The starting design was a nanobody (VHH) set against a helical face of the flagellar protein FliS from Pirellulaceae. All structures and binding outcomes here came from computation, and none was measured.

Target sequence: MSSSNNPENFRPRTAGGSQQYVDSSIRMASPARLRLMLTERAVEVATTLSRLWRSGEKLGPNEHSLSLLELIGELLNGISGSQDPEEKKLCSQVSDLYVFLSKHLLIAEDTSNADYIDEIQIVLAIEAETWRAVCAQELTSRQSAVSPPHATPSAATSGGLNFSA

Starting nanobody: EVQVVESGGGLVQPGGSLRLSCAASGFTFSTDLLVLGWYRQAPGNQHERVAIITRVGVTYYPDSVKGRFTISRDNAKNTGYLQMNSLKSEDTAVYYCAASLKEKRGYLYWGQGTQVTVSS

Modelled complex:
Amino acid sequence: MSSSNNPENFRPRTAGGSQQYVDSSIRMASPARLRLMLTERAVEVATTLSRLWRSGEKLGPNEHSLSLLELIGELLNGISGSQDPEEKKLCSQVSDLYVFLSKHLLIAEDTSNADYIDEIQIVLAIEAETWRAVCAQELTSRQSAVSPPHATPSAATSGGLNFSA
Amino acid sequence: EVQVVESGGGLVQPGGSLRLSCAASGFTFSTDLLVLGWYRQAPGNQHERVAIITRVGVTYYPDSVKGRFTISRDNAKNTGYLQMNSLKSEDTAVYYCAASLKEKRGYLYWGQGTQVTVSS
């Protein structure tokens, strides 16, 4: 008998902010914002899993360890390559980190090793801090660019980092 | 309706090989699959996970089968595989395929199982 405990109905409530900011944040989260949301959820799931295993509950693979594996996999799948050799090298290093986290989790499931889960949680928490900083910079840039009063530039449709969720 | 169906089980002598298949319907590997796994259960025992492959190709095997079993998938055929080599009598079990999908996180869709019997 499996029990599913994975609600996909999370919707952040936004207080009324500036129109140009609020609408973009809610419906069309930036790649960085989406990645932050996934990473924060992964930290939360890892924290829950470690607590359960330390208390002797839900030992072995369970819905939380499966969710964590799924989230790490989504973060890994969202890493995209670049033609630039330096960016390509950085993407490979980040991919190797998430491959390692996936394997570390799978090993941990064999023995319900909560110490390994705590290690995963620490790495993910550091990643979340990085993405919070990126998201904060994006917000500052959007606010600075809110009113170019007389310019009608042709829109560049995309650019910047090639991370996706 | 989401389903996975195992096939390829049977009777084999020790040292032999079998390849199990896990055919998916109601979803596609390339767009929907997050994790594919193979599990086995011998009479009187709990389920044992014998292979995992993630969406991005990360694999894991417990020591009991490492080096003998290989999980793979073919997105074009919407089918996963478990290649089992150097089979031993202790590998006798019902083998199950299980899939995790994007639309229902934290949940495994299980197949009906296929019997593998290793005996001389």
């Amino acid at each position: 008998m499996s029990s599913s405990n994975n609600p996909e109905n999370f919707r952040p409530r936004t207080a009324g902010g500036s129109q140009q900011y609020v609408d973009s944040s809610i419906r069309m989260a930036s790649p960085a914002r989406l990645r932050l949301m996934l990473t924060e959820r992964a930290v939360e799931v890892a924290t829950t899993l470690s607590r359960l295993w330390r208390s002797g509950e839900k030992l072995g693979p369970n819905e939380h360890s499966l969710s964590l594996l799924e989230l790490i996999g989504e973060l890994l799948n969202g890493i995209s390559g670049s033609q630039d050799p330096e960016e390509k090298k950085l993407c490979s290093q980040v991919s190797d980190l998430y491959v390692f986290l996936s394997k570390h989790l799978l090993i941990a499931e064999d023995t319900s090793n909560a110490d390994y889960i705590d290690e995963i949680q620490i790495v993910l928490a550091i990643e979340a801090e990085t993405w919070r900083a990126v998201c904060a910079q994006e917000l500052t840039s959007r606010q600075s660019a809110v009113s170019p009063p007389h310019a009608t530039p042709s829109a560049a449709t995309s650019g910047g980092l090639n991370f996706s969720a | 309706e989401v389903q996975v169906v195992e096939s390829g089980g049977g009777l084999v002598q020790p040292g032999g090989s079998l390849r199990l298949s896990c055919a998916a319907s109601g979803f596609t590997f390339s767009t929907d699959l997050l994790v594919l796994g193979w599990y086995r259960q011998a009479p009187g025992n709990q389920h044992e996970r014998v292979a995992i492959i993630t969406r991005v190709g990360v694999t894991y095997y417990p020591d009991s089968v490492k080096g003998r079993f290989t999980i793979s998938r073919d997105n074009a055929k919407n089918t996963g595989y478990l290649q089992m080599n150097s089979l031993k009598s202790e590998d006798t079990a019902v083998y199950y395929c299980a899939a995790s999908l994007k639309e229902k996180r934290g949940y495994l869709y299980w197949g009906q199982g296929t019997q593998v019997t290793v005996s001389s």

Numbering runs sequentially along each chain and follows no antibody scheme. The binder's CDR1 and CDR3 gathered around the target's Leu66, Leu69, Glu70 and Glu74, a mix of hydrophobic and acidic side chains. CDR2 stretched from target Leu69, Leu76 and Asn77 across to the segment between Val99 and Asp110, and the binder's framework Arg49 formed salt bridges with target Glu109 and Asp110. Each candidate was compared with its parent, the best design up to that point.

With glycine 106 to asparagine, predicted binding went down sharply. In the parent, this CDR3 glycine hydrogen-bonded to target Glu70 through its backbone, whereas the mutant could not be placed reliably. Glycine fits tight spaces and adopts backbone angles that most residues resist, and either property may have mattered.

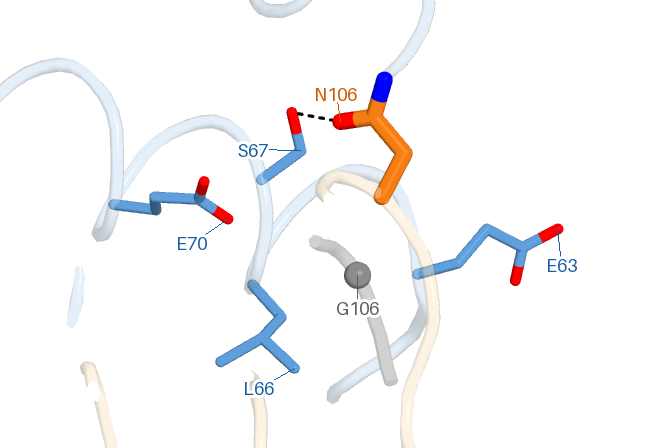
Glycine 106 to asparagine near target Glu63, Leu66, Ser67 and Glu70, with the old side chain in gray, the new one in orange and target residues in blue. Dashes in these pictures mark polar contacts in a single prediction; the description keeps to bonds found in a majority of the models.

Tyrosine 60 to leucine: a much worse predicted binder. The CDR2 tyrosine had rested against target Leu106, Ile107 and Asp110 and hydrogen-bonded to that aspartate. No dependable binding mode emerged with leucine, which is hydrophobic but has neither the ring's reach nor its hydroxyl.

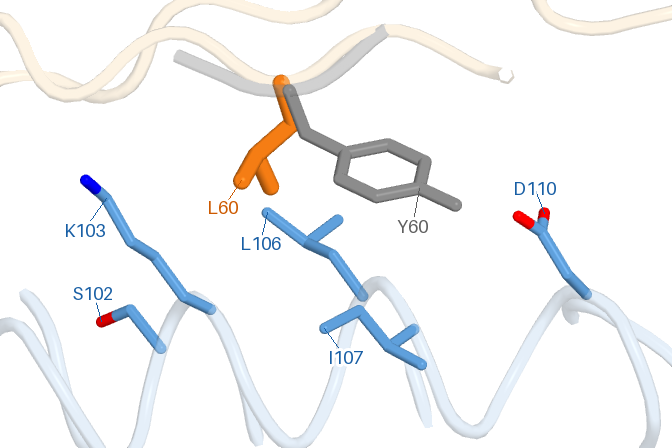
Tyrosine 60 to leucine, overlaid on the parent's pose, beside target Leu106, Ile107 and Asp110.

Changing lysine 104 to threonine left the nanobody a far weaker binder in the prediction. This CDR3 lysine had no consistent contact with the target, yet the mutant's placement became uncertain. The contacts did not explain the loss.

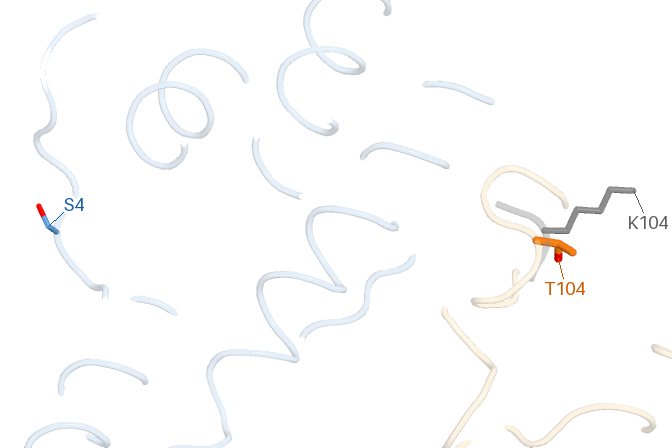
Lysine 104 to threonine, shown with target Ser4.

Against the parent, a candidate combining leucine 34 to glycine, serine 100 to proline and tyrosine 107 to asparagine ranked far lower for computed binding. Leu34 in CDR1 had leaned on target Glu70. In CDR3, Ser100 had touched target Leu66 and hydrogen-bonded to Glu70, while Tyr107 only grazed those two. The candidate had no convincing pose, perhaps because so much changed around one glutamate, but no single mutation could be blamed.

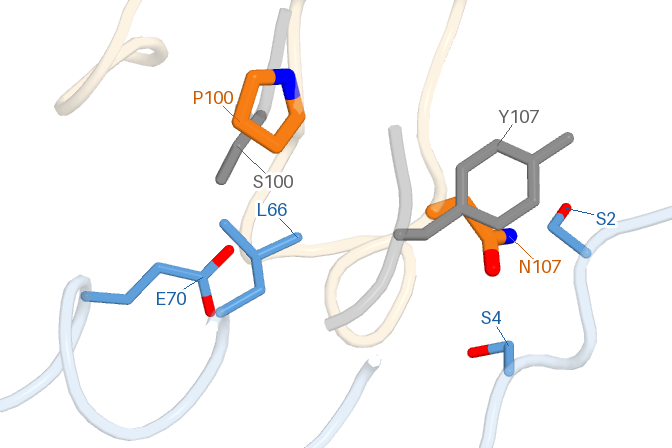
Tyrosine 107 to asparagine and serine 100 to proline, overlaid on the parent's pose, near target Leu66 and Glu70.

With tyrosine 107 to aspartate, modelled binding fell steeply. The tyrosine had only brushed target Leu66 and Glu70, so lost contact seemed a poor explanation for the unsettled complex. A negative charge close to an acidic stretch of the target was a plausible cause.

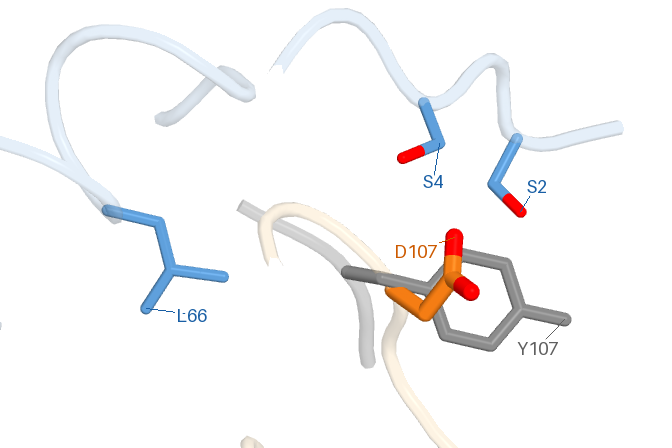
Tyrosine 107 to aspartate, superimposed on the parent's pose, with target Ser2, Ser4 and Leu66.

Threonine 54 to histidine, tyrosine 60 to phenylalanine and tyrosine 107 to phenylalanine: little change in predicted binding. The nanobody shifted, although His54 in CDR2 kept the threonine's contact with target Leu69. Phe60 lost the hydrogen bond to target Asp110 and lay against Ser102, Lys103 and Leu106, while the binder's Phe107 reached target Arg13. A ring at position 60 may therefore be workable without the hydroxyl, at least in this combination. The mutations were not kept.

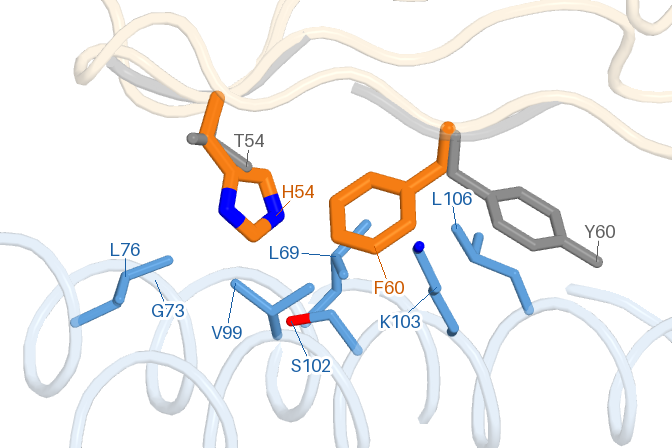
Tyrosine 60 to phenylalanine and threonine 54 to histidine, with the parent overlaid on the new pose, near target Leu69, Ser102, Lys103 and Leu106.

Mutating tyrosine 60 to valine produced a much weaker predicted binder. No trustworthy pose remained to replace the tyrosine's contacts with target Leu106, Ile107 and Asp110. Together with the leucine result, this suggested that a smaller aliphatic side chain could not cover the patch.

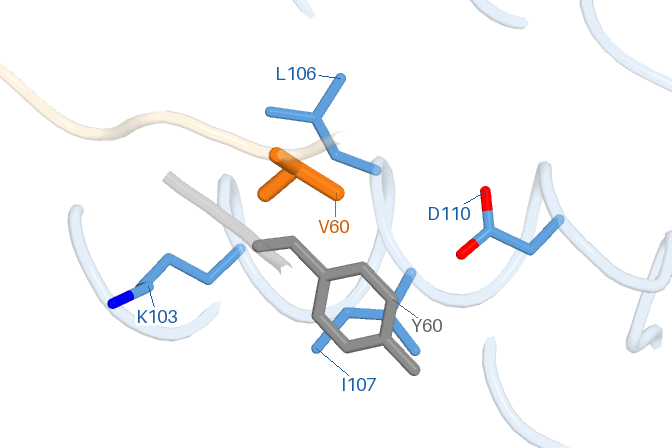
Tyrosine 60 to valine, with target Lys103, Leu106, Ile107 and Asp110.

Compared with the parent, glycine 106 to tyrosine ranked far lower for expected binding. As with asparagine, the complex became uncertain once the glycine that bonded to target Glu70 was replaced. Two very different side chains had now fared poorly, pointing to a need for glycine's small size or flexibility.

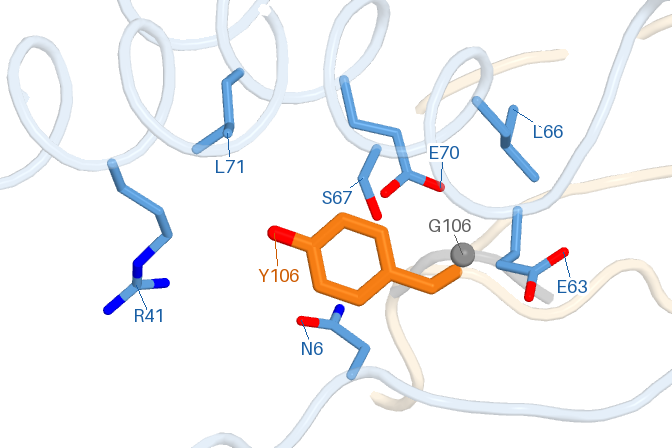
Glycine 106 to tyrosine, placed on the parent's pose, among target residues including Glu63, Leu66, Ser67 and Glu70.

With tyrosine 107 to serine, predicted binding stayed about where it was. Serine still skimmed target Leu66, though the faint contact with Glu70 disappeared. The ring thus looked dispensable, which supported charge as the trouble with aspartate. The starting design remained the parent.

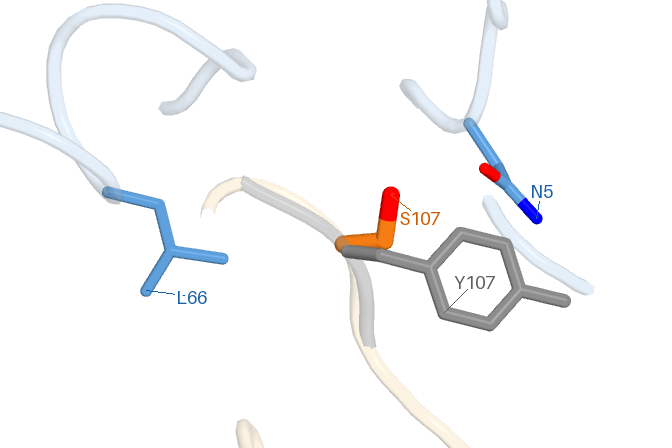
Tyrosine 107 to serine, with the parent overlaid on the new pose, near target Asn5 and Leu66.

Threonine 28 to serine, arginine 55 to glutamate and glycine 57 to asparagine: a far better predicted binder. In CDR2, Arg55 had simply rested against target Asn77, whereas Glu55 kept that contact and added a hydrogen bond, as a carboxylate readily does with an amide. Positions 28 in CDR1 and 57 in CDR2 made no lasting target contact before or after. The new bond was the most visible explanation, but the mutations were not tested separately. All three were carried forward in the new parent.

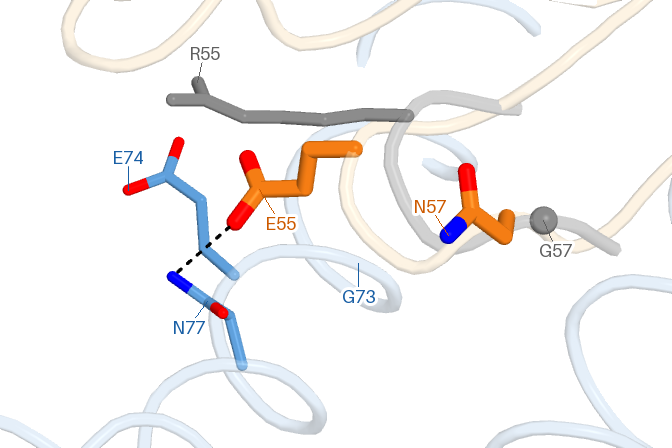
Arginine 55 to glutamate and glycine 57 to asparagine, with target Gly73, Glu74 and Asn77.

Changing leucine 34 to arginine made the nanobody a stronger binder in the model. Leucine had lain against target Glu70 and Glu74 without balancing either charge. Arginine kept the packing against Glu70 and formed a salt bridge with Glu74, which probably suited this acidic patch better. The binder's Arg105 also gained a contact with target Ser67. This candidate became the parent.

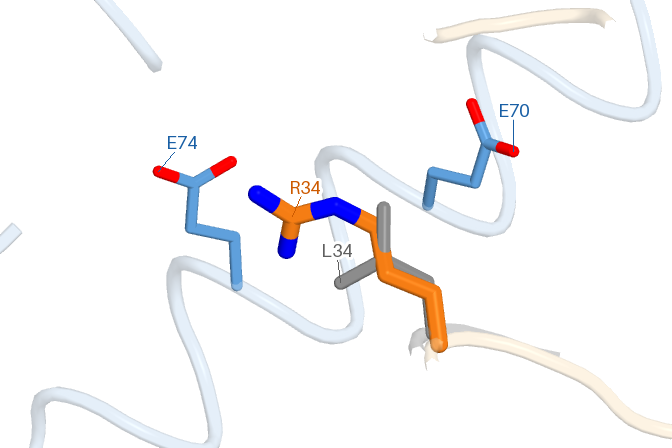
Leucine 34 to arginine, beside target Glu70 and Glu74.

Set against that parent, arginine 34 to glycine with tyrosine 107 to arginine and leucine 108 to lysine ranked far lower for predicted binding. Gly34 lost the salt bridge to target Glu74 and hardly reached Glu70. In CDR3, Arg107 only grazed target Leu66, and Lys108 lay against it as the leucine had. The missing bridge was a likely cost, though putting a charged residue against a hydrophobic one may also have contributed.

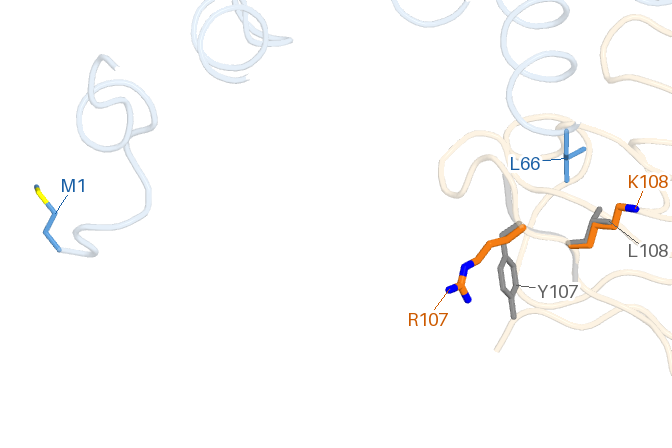
Tyrosine 107 to arginine and leucine 108 to lysine, with target Met1 and Leu66.

With arginine 34 to lysine, threonine 59 to aspartate and serine 100 to glutamate, computed binding dropped a long way. The candidate could not be positioned with any certainty. Lysine preserved the charge that had paired with target Glu74, and Thr59 in CDR2 had made no regular contact. Glutamate at 100 replaced a hydrogen-bond partner of target Glu70 with a like charge, making it a reasonable but unproven suspect.

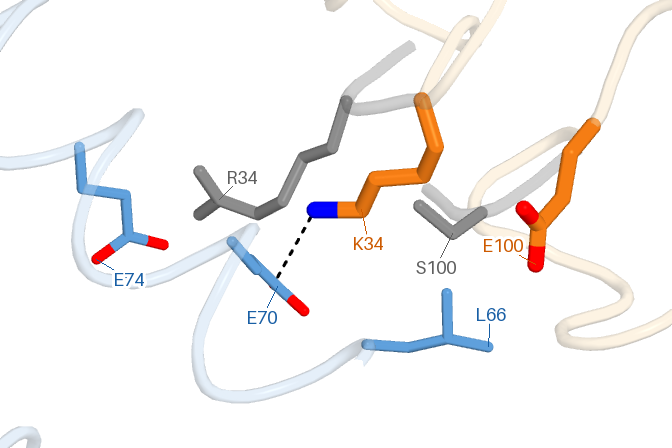
Arginine 34 to lysine and serine 100 to glutamate, near target Leu66, Glu70 and Glu74.

Serine 100 to valine: a much worse binder by prediction. Serine had fitted against target Leu66 while hydrogen-bonding to Glu70, and the valine mutant had no well-defined pose. Valine is branched and lacks a hydroxyl, so the site appeared to need something small and polar, consistent with the candidates that carried proline or glutamate there.

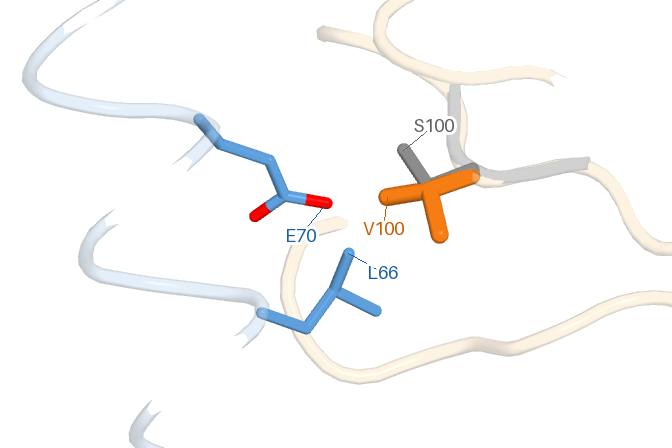
Serine 100 to valine, overlaid on the parent's pose, with target Leu66 and Glu70.

Switching arginine 105 to isoleucine left a far weaker predicted binder. This CDR3 arginine had run along target Ser67, Glu70 and Leu71 and formed a salt bridge with Glu74. Isoleucine offers neither the length nor the charge, which may be why no reliable complex emerged.

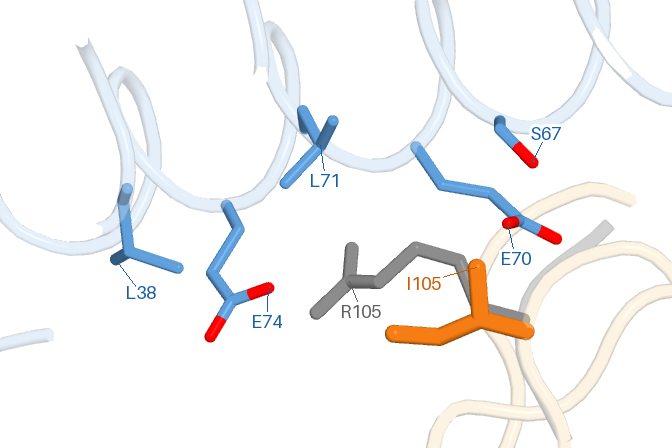
Arginine 105 to isoleucine, superimposed on the parent's pose, near target Ser67, Glu70, Leu71 and Glu74.

Relative to the parent, threonine 54 to tyrosine with lysine 104 to tyrosine and tyrosine 107 to valine ranked far lower for modelled binding. Tyr54 kept the contact with target Leu69, reached Ser102 and hydrogen-bonded to the backbone of Leu69 and Gly73. The binder's Tyr104 met target Gly16 and Gly17, where lysine had only brushed Glu70, and its Val107 and Tyr109 met target Arg13. However, the nanobody moved, separating its Val35 from target Leu66 and Leu69 and its Arg105 from target Ser67. The new contacts apparently did not make up for those lost.

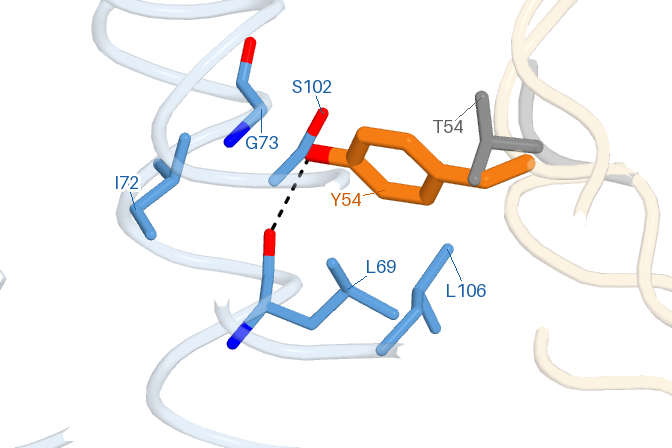
Threonine 54 to tyrosine, with the parent overlaid on the new pose, near target Leu69, Gly73 and Ser102.

With valine 35 to isoleucine, predicted binding went down. The CDR1 valine had touched both target Leu66 and Leu69, but isoleucine kept only Leu69. The pose changed as well, taking binder Thr54 off target Leu69 and binder Ser100 off target Leu66. One extra carbon seemed enough to disturb a close fit.

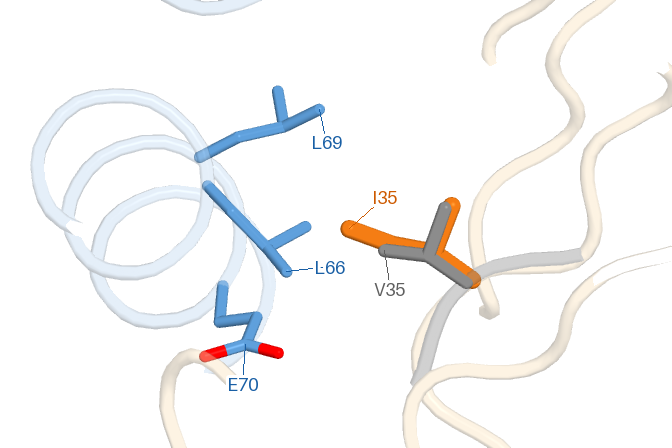
Valine 35 to isoleucine, with the parent overlaid on the new pose, beside target Leu66, Leu69 and Glu70.

The best design overall carried threonine 28 to serine, leucine 34 to arginine, arginine 55 to glutamate and glycine 57 to asparagine. Its predicted binding was far better than that of the starting nanobody, and its interface was modelled with confidence.

Final sequence: EVQVVESGGGLVQPGGSLRLSCAASGFSFSTDLRVLGWYRQAPGNQHERVAIITEVNVTYYPDSVKGRFTISRDNAKNTGYLQMNSLKSEDTAVYYCAASLKEKRGYLYWGQGTQVTVSS

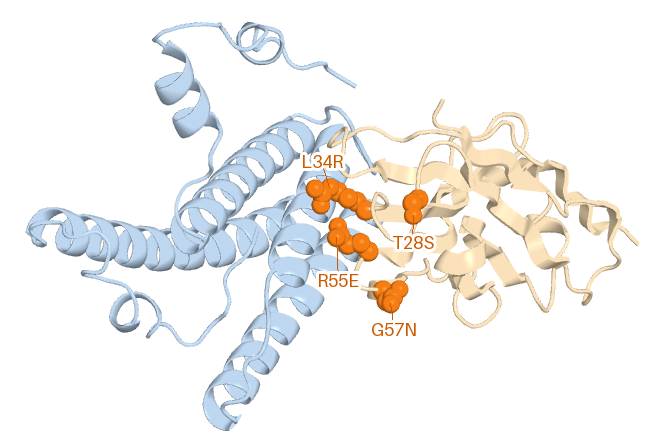
The whole final complex, with the target in pale blue, the binder in pale orange and side chains that differ from the start as orange spheres.

For this target, the predictions favored positive charge and hydrogen-bond donors around its Glu70 and Glu74. On the binder, that meant arginines at 34 and 105, a small polar serine at 100 and glycine at 106. Target Leu66 and Leu69 were covered by the binder's Val35, Thr54 and Leu108, with valine preferred to isoleucine at 35. Near target Asn77, the favored binder had a hydrogen-bonding Glu55, introduced together with Ser28 and Asn57.

On the target's other helical segment, the predictions favored an aromatic residue at binder position 60, where tyrosine also bonded to target Asp110. The binder's Arg49, Ile52, Val56 and Val58 completed the interface but were never varied. The changes to avoid were smaller aliphatic residues at 60, extra bulk at 35, 100 or 106, loss of the arginines facing target Glu74, and aspartate at 107, although serine was tolerated there. Even binder Lys104, with almost no target contact, was better left alone than changed to threonine.